The target is a DUF3168 domain-containing protein from Eubacteriales, possibly just one domain of it.

Target sequence: MVNRMNDLLELILKELKKIHKRVYYEDAEDEAIFPYIIFYISVGTNTEERHDDTLVIEVWDENQDTTKLEDIVDEIEKHFDYECFNTDKLSTVAYKESRSRSEKEKKEDLSCREIRFELQTYYC

Starting binder: QSKIEILRDQLALVQDEDAAKSLLHTLIAERARGLHSPEMLALIDQAAALYKMYKFEREARERAGNGNGKGKKKKNN

Predicted complex (target, then binder):
């Protein structure tokens, strides 16, 4: 399944970069340029025809004013929820599962928001 | 009649959110099985737009449904 998941990850990265330029898979680089987006996929159930996975997106900012952070999450929600994405290798439909404040905040003025989507993916 | 014509006719008959969702996933599955054409992508886009429209209408109805009442807890999608 390596090629199939990489195709999905590539799509998600491309779509997130339409919203914000600093997007990282799983971990940010040592650069601490805020705000940035982290995403990863938690593999769920699969059938022969359809793969159901959870897309987890975290938006991080270091700022007392969280307006920019919330605007980015709003754009992510609008971009993905109930939307279908197609490539030559797959189609996926995204459904919002949740949106929350993350408990990963460790510093004064460091904020994180989490949004989760179920991805229902059909590979060609 | 071609399979694409049959699917197009089915799209014209969609009347609710469940039907839109079912047809969207049917179209996607048929494309994945081998129906790789611009016409299929157009039908998929149309079904997706219908599904989103019905979802939006349902959510609006739920916000207005009991006048003053709102859901106390949110459900997962």
């Amino acid at each position: 399944m390596v090629n199939r998941m990489n195709d999905l990850l590539e799509l998600i990265l491309k779509e997130l970069k339409k919203i914000h330029k600093r997007v990282y898979y799983e971990d940010a680089e040592d650069e601490a340029i805020f705000p940035y987006i982290i995403f990863y996929i938690s593999v769920g159930t699969n059938t022969e025809e359809r793969h159901d996975d959870t897309l987890v997106i975290e938006v991080w900012d270091e700022n007392q004013d969280t307006t920019k952070l919330e605007d980015i999450v709003d754009e992510i929600e609008k971009h993905f929820d109930y939307e279908c994405f197609n490539t030559d290798k797959l189609s996926t439909v995204a459904y919002k599962e949740s949106r929350s404040r993350s408990e990963k905040e460790k510093k004064e003025d460091l904020s994180c928001r989490e949004i989760r989507f179920e991805l229902q993916t059909y590979y060609c | 009649q071609s399979k694409i014509e049959i699917l197009r006719d089915q799209l014209a008959l969609v009347q609710d959110e469940d039907a839109a969702k079912s047809l969207l996933h049917t179209l996607i599955a048929e494309r994945a099985r081998g129906l790789h054409s611009p016409e299929m992508l157009a039908l998929i886009d149309q079904a997706a737009a219908l599904y989103k429209m019905y979802k939006f209408e349902r959510e609006a109805r739920e916000r207005a449904g009991n006048g003053n009442g709102k859901g106390k807890k949110k459900k997962n999608n």

The structures and binding effects described here may be plausible, but all were computed and none was measured.

## Step 1

Arg31→Gln/Leu41→Tyr/Lys52→Leu was predicted to bind the target far more loosely than the starting design, our first reference. In that design, binder Arg31 hydrogen-bonded to target Ser91 and the backbone of Thr87. On the binder's third helix, Leu41 rested against target Asn86 and Lys52 formed a salt bridge with target Glu83.

The variant could not be placed reliably, so its contacts are unknown. Losing a long hydrogen-bond donor and a charge pair could both have hurt, but the blame cannot be divided. The reference stayed.

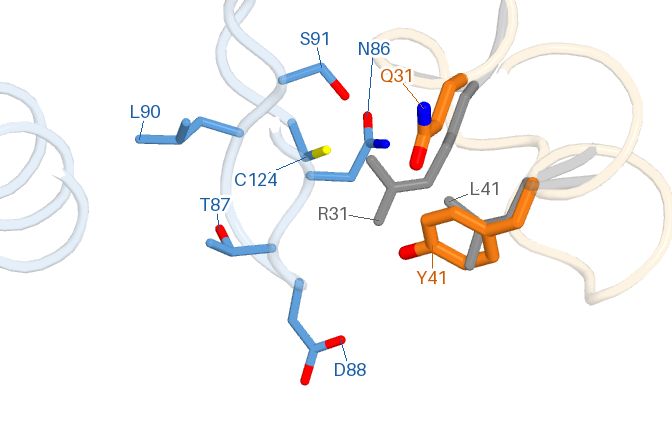
Arg31→Gln and Leu41→Tyr near target Asn86, Thr87 and Ser91, with the variant overlaid on the earlier pose (old side chains gray, new ones orange, target residues blue). Dashes in these pictures mark polar contacts in a single prediction; the discussion ignores those that don't recur across predictions.

## Step 2

According to the prediction, the Ile28→Met variant bound better than the reference. On the binder's second helix, Ile28 had touched target Cys84, Ser91 and Tyr122. Methionine kept the latter two and exchanged Cys84 for Val93, while binder His25 lost its own contact with Val93.

A flexible, unbranched side chain probably fitted this partly hydrophobic strand surface better than the stiffer isoleucine. Met28 was carried forward in the new reference.

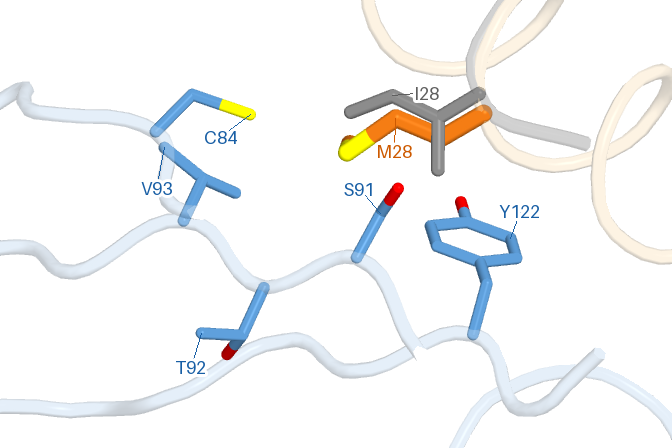
Ile28→Met with target Cys84, Ser91, Val93 and Tyr122.

## Step 3

With Ala32→Gly, binding would probably have been compromised. The methyl group of binder Ala32, a helical turn beyond Met28, lay against target Tyr122. Glycine lost that contact and only grazed target Tyr123 and Cys124.

Glycine also tends to destabilize helices, so either effect could have contributed in this background. The reference kept its alanine.

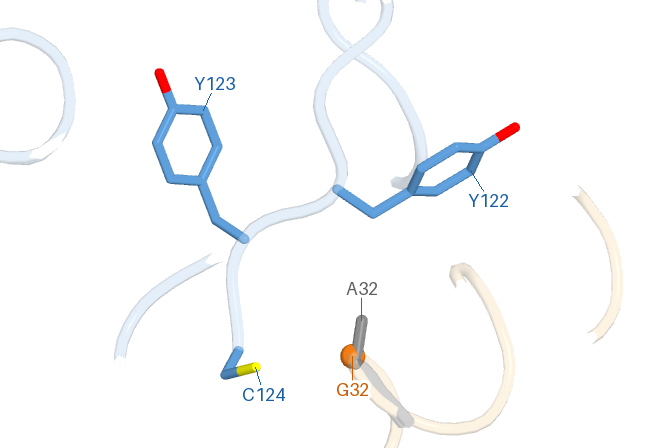
Ala32→Gly beside target Tyr122, Tyr123 and Cys124.

## Step 4

As for Met28→Tyr/Ala29→Ile/Tyr51→Ser, the modelled binding was looser than the reference's. Binder Tyr28 kept methionine's partners and added target Cys84, and Ile29 reached target Glu49 as well as Tyr122. On the third helix, however, Ser51 hardly reached target Tyr82, where Tyr51 had leaned on both Tyr82 and Tyr95.

Other contacts shifted too. Binder Glu17 and Lys21 gained contacts with Tyr82, while binder His25 lost its hydrogen bonds to target Tyr95 and Gln120. I suspect the new contacts were poor compensation for those bonds and the packing at position 51, though no mutation was isolated. None was kept.

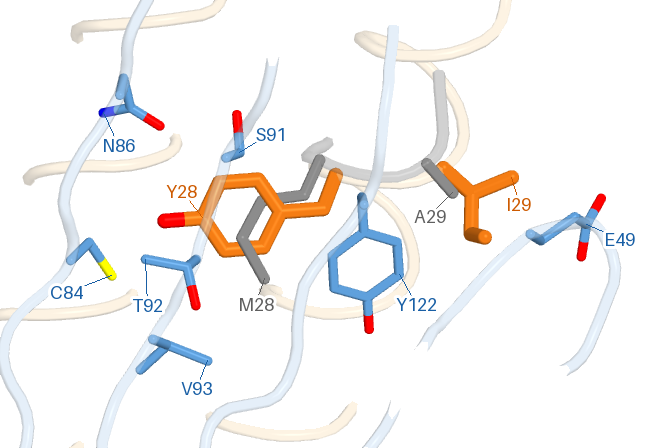
Met28→Tyr and Ala29→Ile with target Glu49, Cys84, Ser91, Val93 and Tyr122.

## Step 5

Glu17→Tyr/Leu24→Trp/Met28→Trp was predicted to bind far more loosely than the reference. All three sites lay on the binder's second helix. Glu17 had just brushed target Tyr82, Leu24 had lightly touched target Cys84 and Val93, and Met28 had sat against target Ser91, Val93 and Tyr122.

No trustworthy binding pose emerged. Two tryptophans a turn apart may have been too bulky for the helix to lie against the target's strands, but that is only an inference. The reference was unchanged.

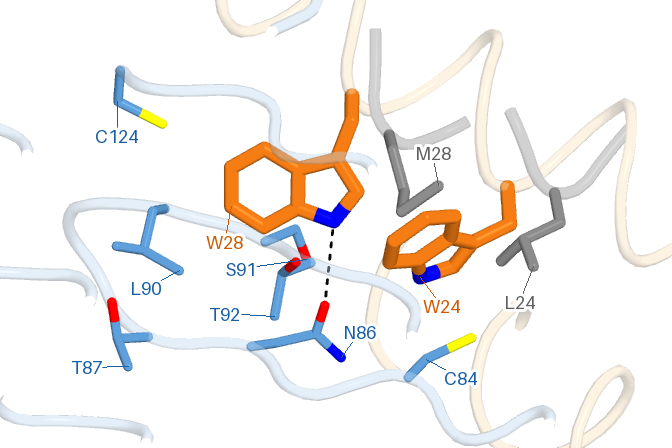
Met28→Trp and Leu24→Trp with target Cys84, Asn86, Ser91 and Thr92.

## Step 6

Had Lys21→Phe/His25→Ala/Lys75→Ile been made, binding would probably have been severely compromised. Binder His25 had hydrogen-bonded to target Tyr95, Gln120 and Tyr122, whereas alanine made only glancing contact with the last two. Phe21 gained packing against target Val93 and Gln120, but binder Tyr51 lost target Tyr95. Position 75, in the binder's tail, had no lasting contact either way.

The likeliest cause was the loss of the histidine, whose ring can both pack and hydrogen-bond, although it was not changed alone. The variant was dropped.

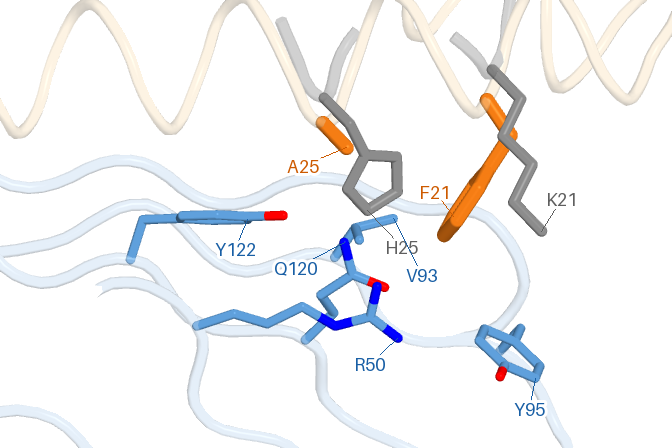
His25→Ala and Lys21→Phe with target Val93, Tyr95, Gln120 and Tyr122.

## Step 7

Lys52→Glu gave looser predicted binding than the reference. Binder Lys52 had lain along target Tyr82 and Glu83, forming a salt bridge with the latter. Glutamate put a negative charge next to that same carboxylate.

This single mutation suggests that turning attraction into repulsion was costly at this acidic patch. Lys52 stayed.

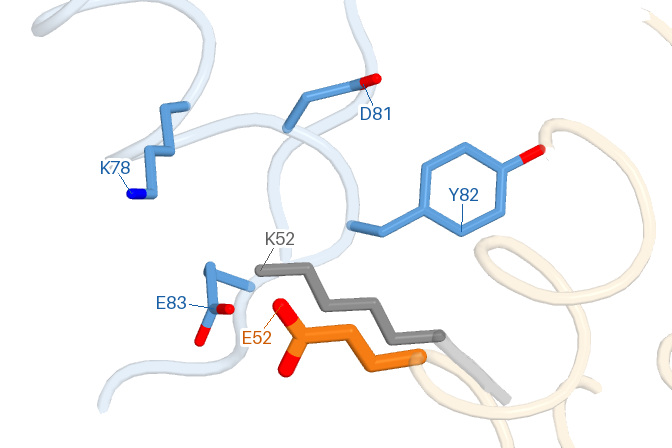
Lys52→Glu near target Lys78, Asp81, Tyr82 and Glu83.

## Step 8

According to the prediction, Arg31→Gln/Lys55→Leu/Arg58→Ala bound far worse than the reference. Binder Arg31 had hydrogen-bonded to target Ser91 and the backbones of Thr87 and Leu90, and had touched Cys124. The shorter glutamine kept only the Ser91 bond.

On the third helix, Leu55 still met target Tyr82 but could not replace lysine's salt bridge to target Asp81, and Ala58 lost arginine's hydrogen bond to Tyr82. Removing these positive side chains together probably cost both specific bonds and general attraction to an acidic target. Their separate shares are unknown, and the reference stood.

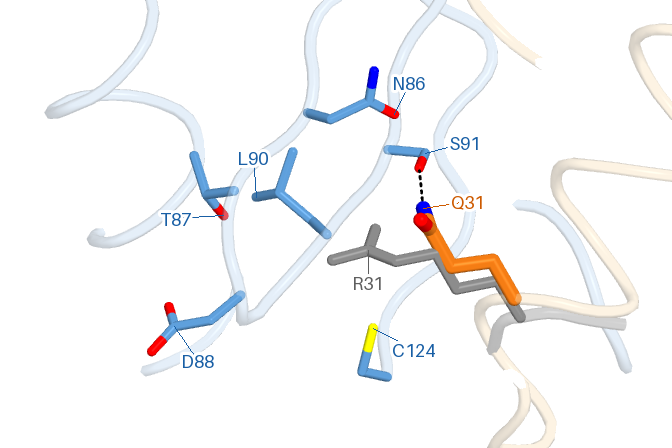
Arg31→Gln with target Thr87, Leu90, Ser91 and Cys124.

## Step 9

Met40→Ser would probably have left binding essentially untouched. Neither side chain made a persistent target contact from this spot on the binder's third helix, which plausibly explains the indifference to size and polarity. Met40 was retained.

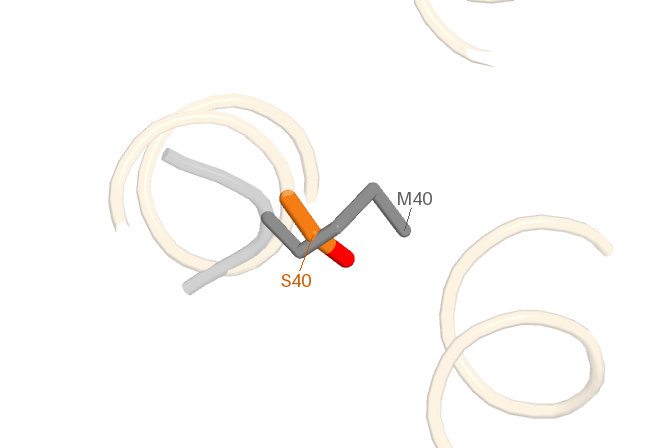
Leaving no target residue close enough to draw, the view shows only the binder around Met40→Ser.

## Step 10

With Leu41→Phe, the binder was predicted to hold the target more loosely than the reference did. Binder Leu41 had touched target Asn86, and phenylalanine reached Thr87 as well. Meanwhile, binder Met28 lost its contact with target Val93.

The rigid ring may have nudged the binder, trading hydrophobic packing for a less useful contact with a polar residue. Leucine stayed.

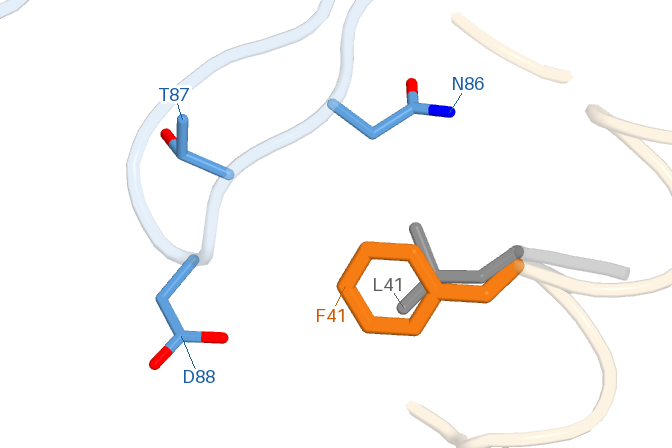
Leu41→Phe beside target Asn86, Thr87 and Asp88.

## Step 11

According to the prediction, Ala29→Arg bound about as well as the reference. Like alanine, binder Arg29 touched target Tyr122, and it added packing and a salt bridge with target Glu49.

The new contacts did not explain the flat result. Exposed salt bridges often gain little once desolvation and side-chain ordering are paid for, which may have applied here. Ala29 was kept.

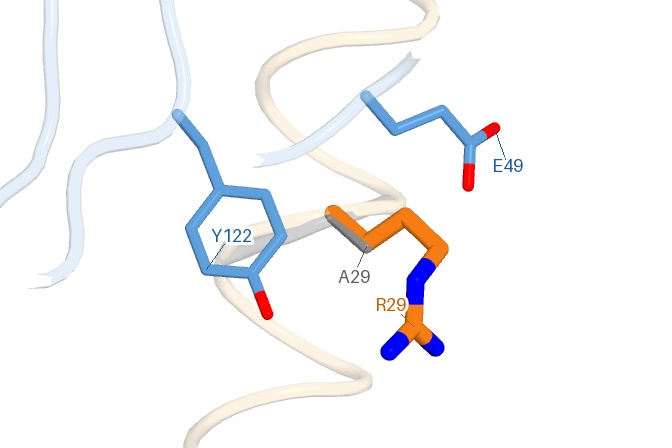
Ala29→Arg with target Glu49 and Tyr122.

## Step 12

Had Met28→Val/Ile44→Tyr/Arg58→Trp been made, binding would probably have suffered greatly. In the reference, binder Met28 reached target Ser91, Val93 and Tyr122, Ile44 skimmed target Cys84, Asn86 and Ser91, and Arg58 hydrogen-bonded to target Tyr82.

The variant's placement was too uncertain to read contacts from. Valine may have been too short, tyrosine too large or tryptophan a poor substitute for arginine. None was carried forward.

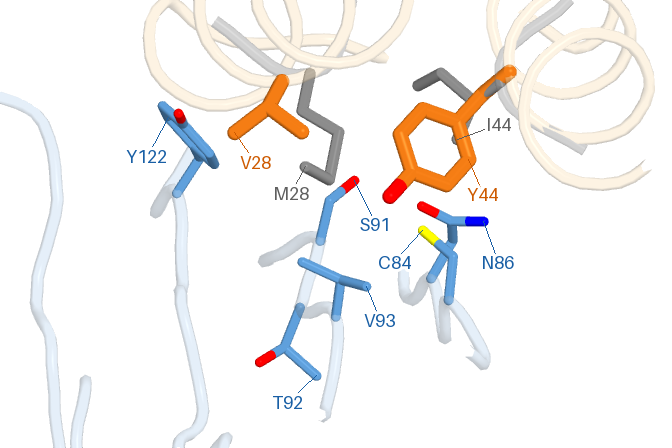
Met28→Val and Ile44→Tyr near target Cys84, Asn86, Ser91, Val93 and Tyr122, with the variant superimposed on the earlier pose.

## Step 13

Lys75→Met was predicted to bind much like the reference. This position in the binder's lysine-rich tail had no stable target contact before or after, so its charge apparently mattered little, unlike that of Lys52. The reference remained.

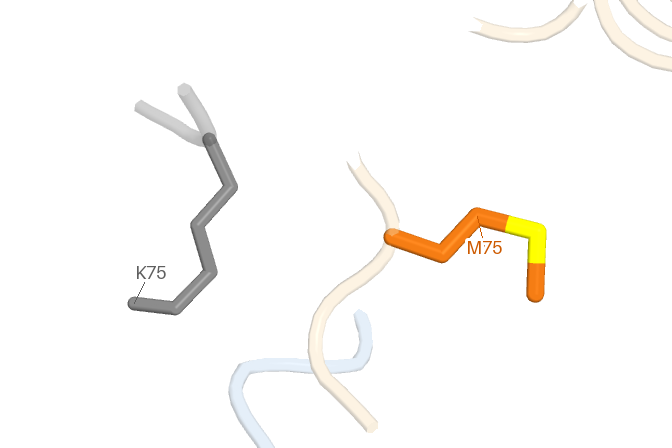
Lys75→Met, with the old binder overlaid on the new pose and no target residue near enough to draw.

## Step 14

According to the prediction, His25→Phe/Arg31→Asn/Lys75→Tyr bound far worse than the reference. No dependable pose was found. Phenylalanine could not have reproduced binder His25's hydrogen bonds to target Tyr95, Gln120 and Tyr122. Asparagine was probably too short to match binder Arg31's reach to target Thr87, Leu90 and Ser91.

Given step 13, the tail mutation was the least likely culprit. The variant was discarded.

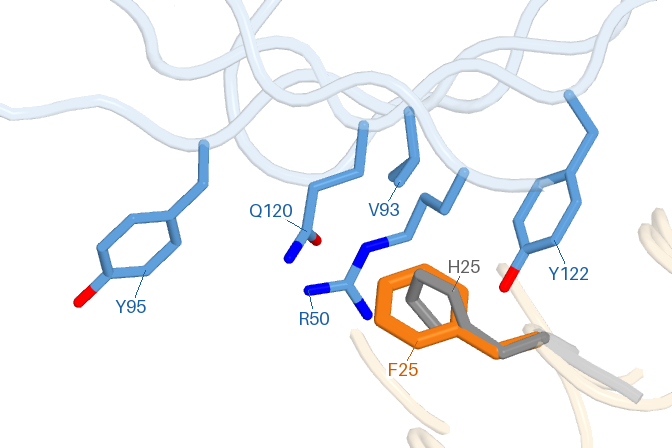
His25→Phe with target Val93, Tyr95, Gln120 and Tyr122.

## Step 15

With Lys21→Arg/Ala32→Gly/Tyr51→Leu, binding would probably have been improved. Binder Leu51 kept tyrosine's contacts with target Tyr82 and Tyr95, which serine had failed to do in step 4. Arg21 grazed both rings, where lysine had grazed only Tyr95. Gly32 again gave up target Tyr122.

Since Ala32→Gly alone had been unfavorable, the gain presumably came from Leu51, Arg21 or the combination. Leucine may have fitted the two rings more comfortably, but the contacts changed too little to settle it. All three mutations entered the new reference.

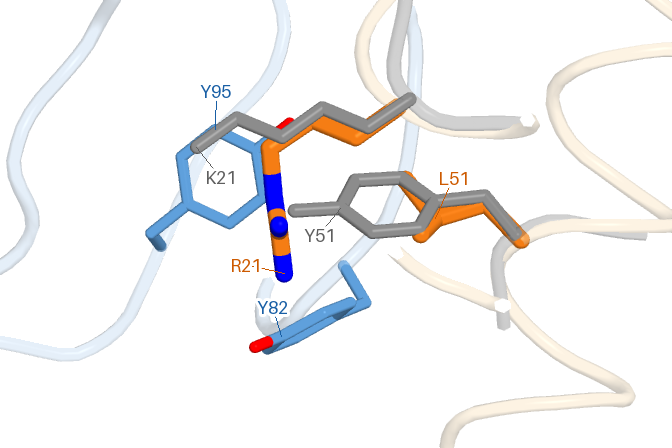
Tyr51→Leu and Lys21→Arg with target Tyr82 and Tyr95.

## Step 16

Ala64→Ser left predicted binding about level with the new reference. Neither residue engaged the target steadily from this far end of the binder's third helix. Binder Met28 picked up a contact with target Cys84, with no evident benefit, and Ala64 was kept.

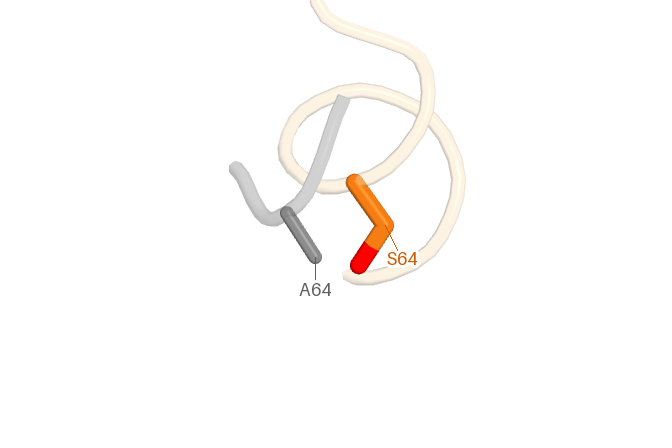
Ala64→Ser, with no target residue within drawing distance.

## What the target wants

The best design came from step 15 and carried Lys21→Arg/Ile28→Met/Ala32→Gly/Tyr51→Leu. It was predicted to bind far better than the start, with a confidently modelled interface.

Final binder: QSKIEILRDQLALVQDEDAARSLLHTLMAERGRGLHSPEMLALIDQAAALLKMYKFEREARERAGNGNGKGKKKKNN

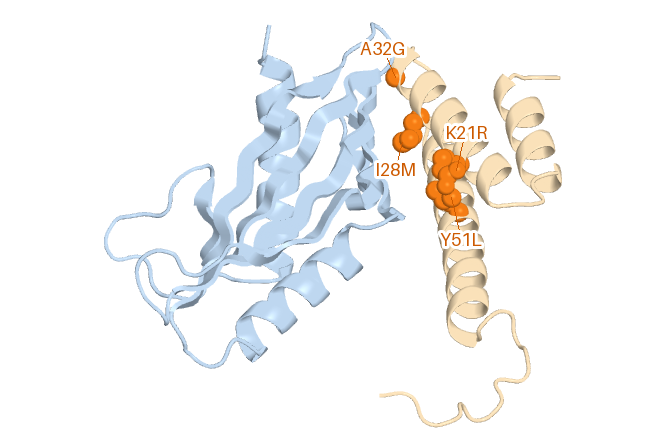
The final complex, with the target pale blue, the binder pale orange and side chains that differ from the start as orange spheres.

On the binder's second helix, the predictions favor a flexible hydrophobic residue at position 28, against target Ser91, Val93 and Tyr122. Methionine there was the only gain traced to one mutation. They also favor keeping His25, which bonds to target Tyr95, Gln120 and Tyr122, and Arg31, which bonds to target Thr87, Leu90 and Ser91. Every variant replacing either did far worse, though always alongside other mutations.

On the third helix, they favor leucine over phenylalanine at 41, and a hydrophobic side chain at 51 long enough to reach target Tyr82 and Tyr95. Positive charge suits the target's acidic residues: binder Lys52 pairs with Glu83, Lys55 with Asp81 and, on the second helix, Arg33 with Glu49. Binder Glu59 remains close to target Asp81, a possible repulsion that was never tested.

The predictions argue against an acid at 52, glycine at 32 on its own, and combinations that strip out the polar anchors or crowd the interface with large aromatics. Extra contacts alone were not enough, and the single mutations at 29, 40, 64 and 75 made little predicted difference.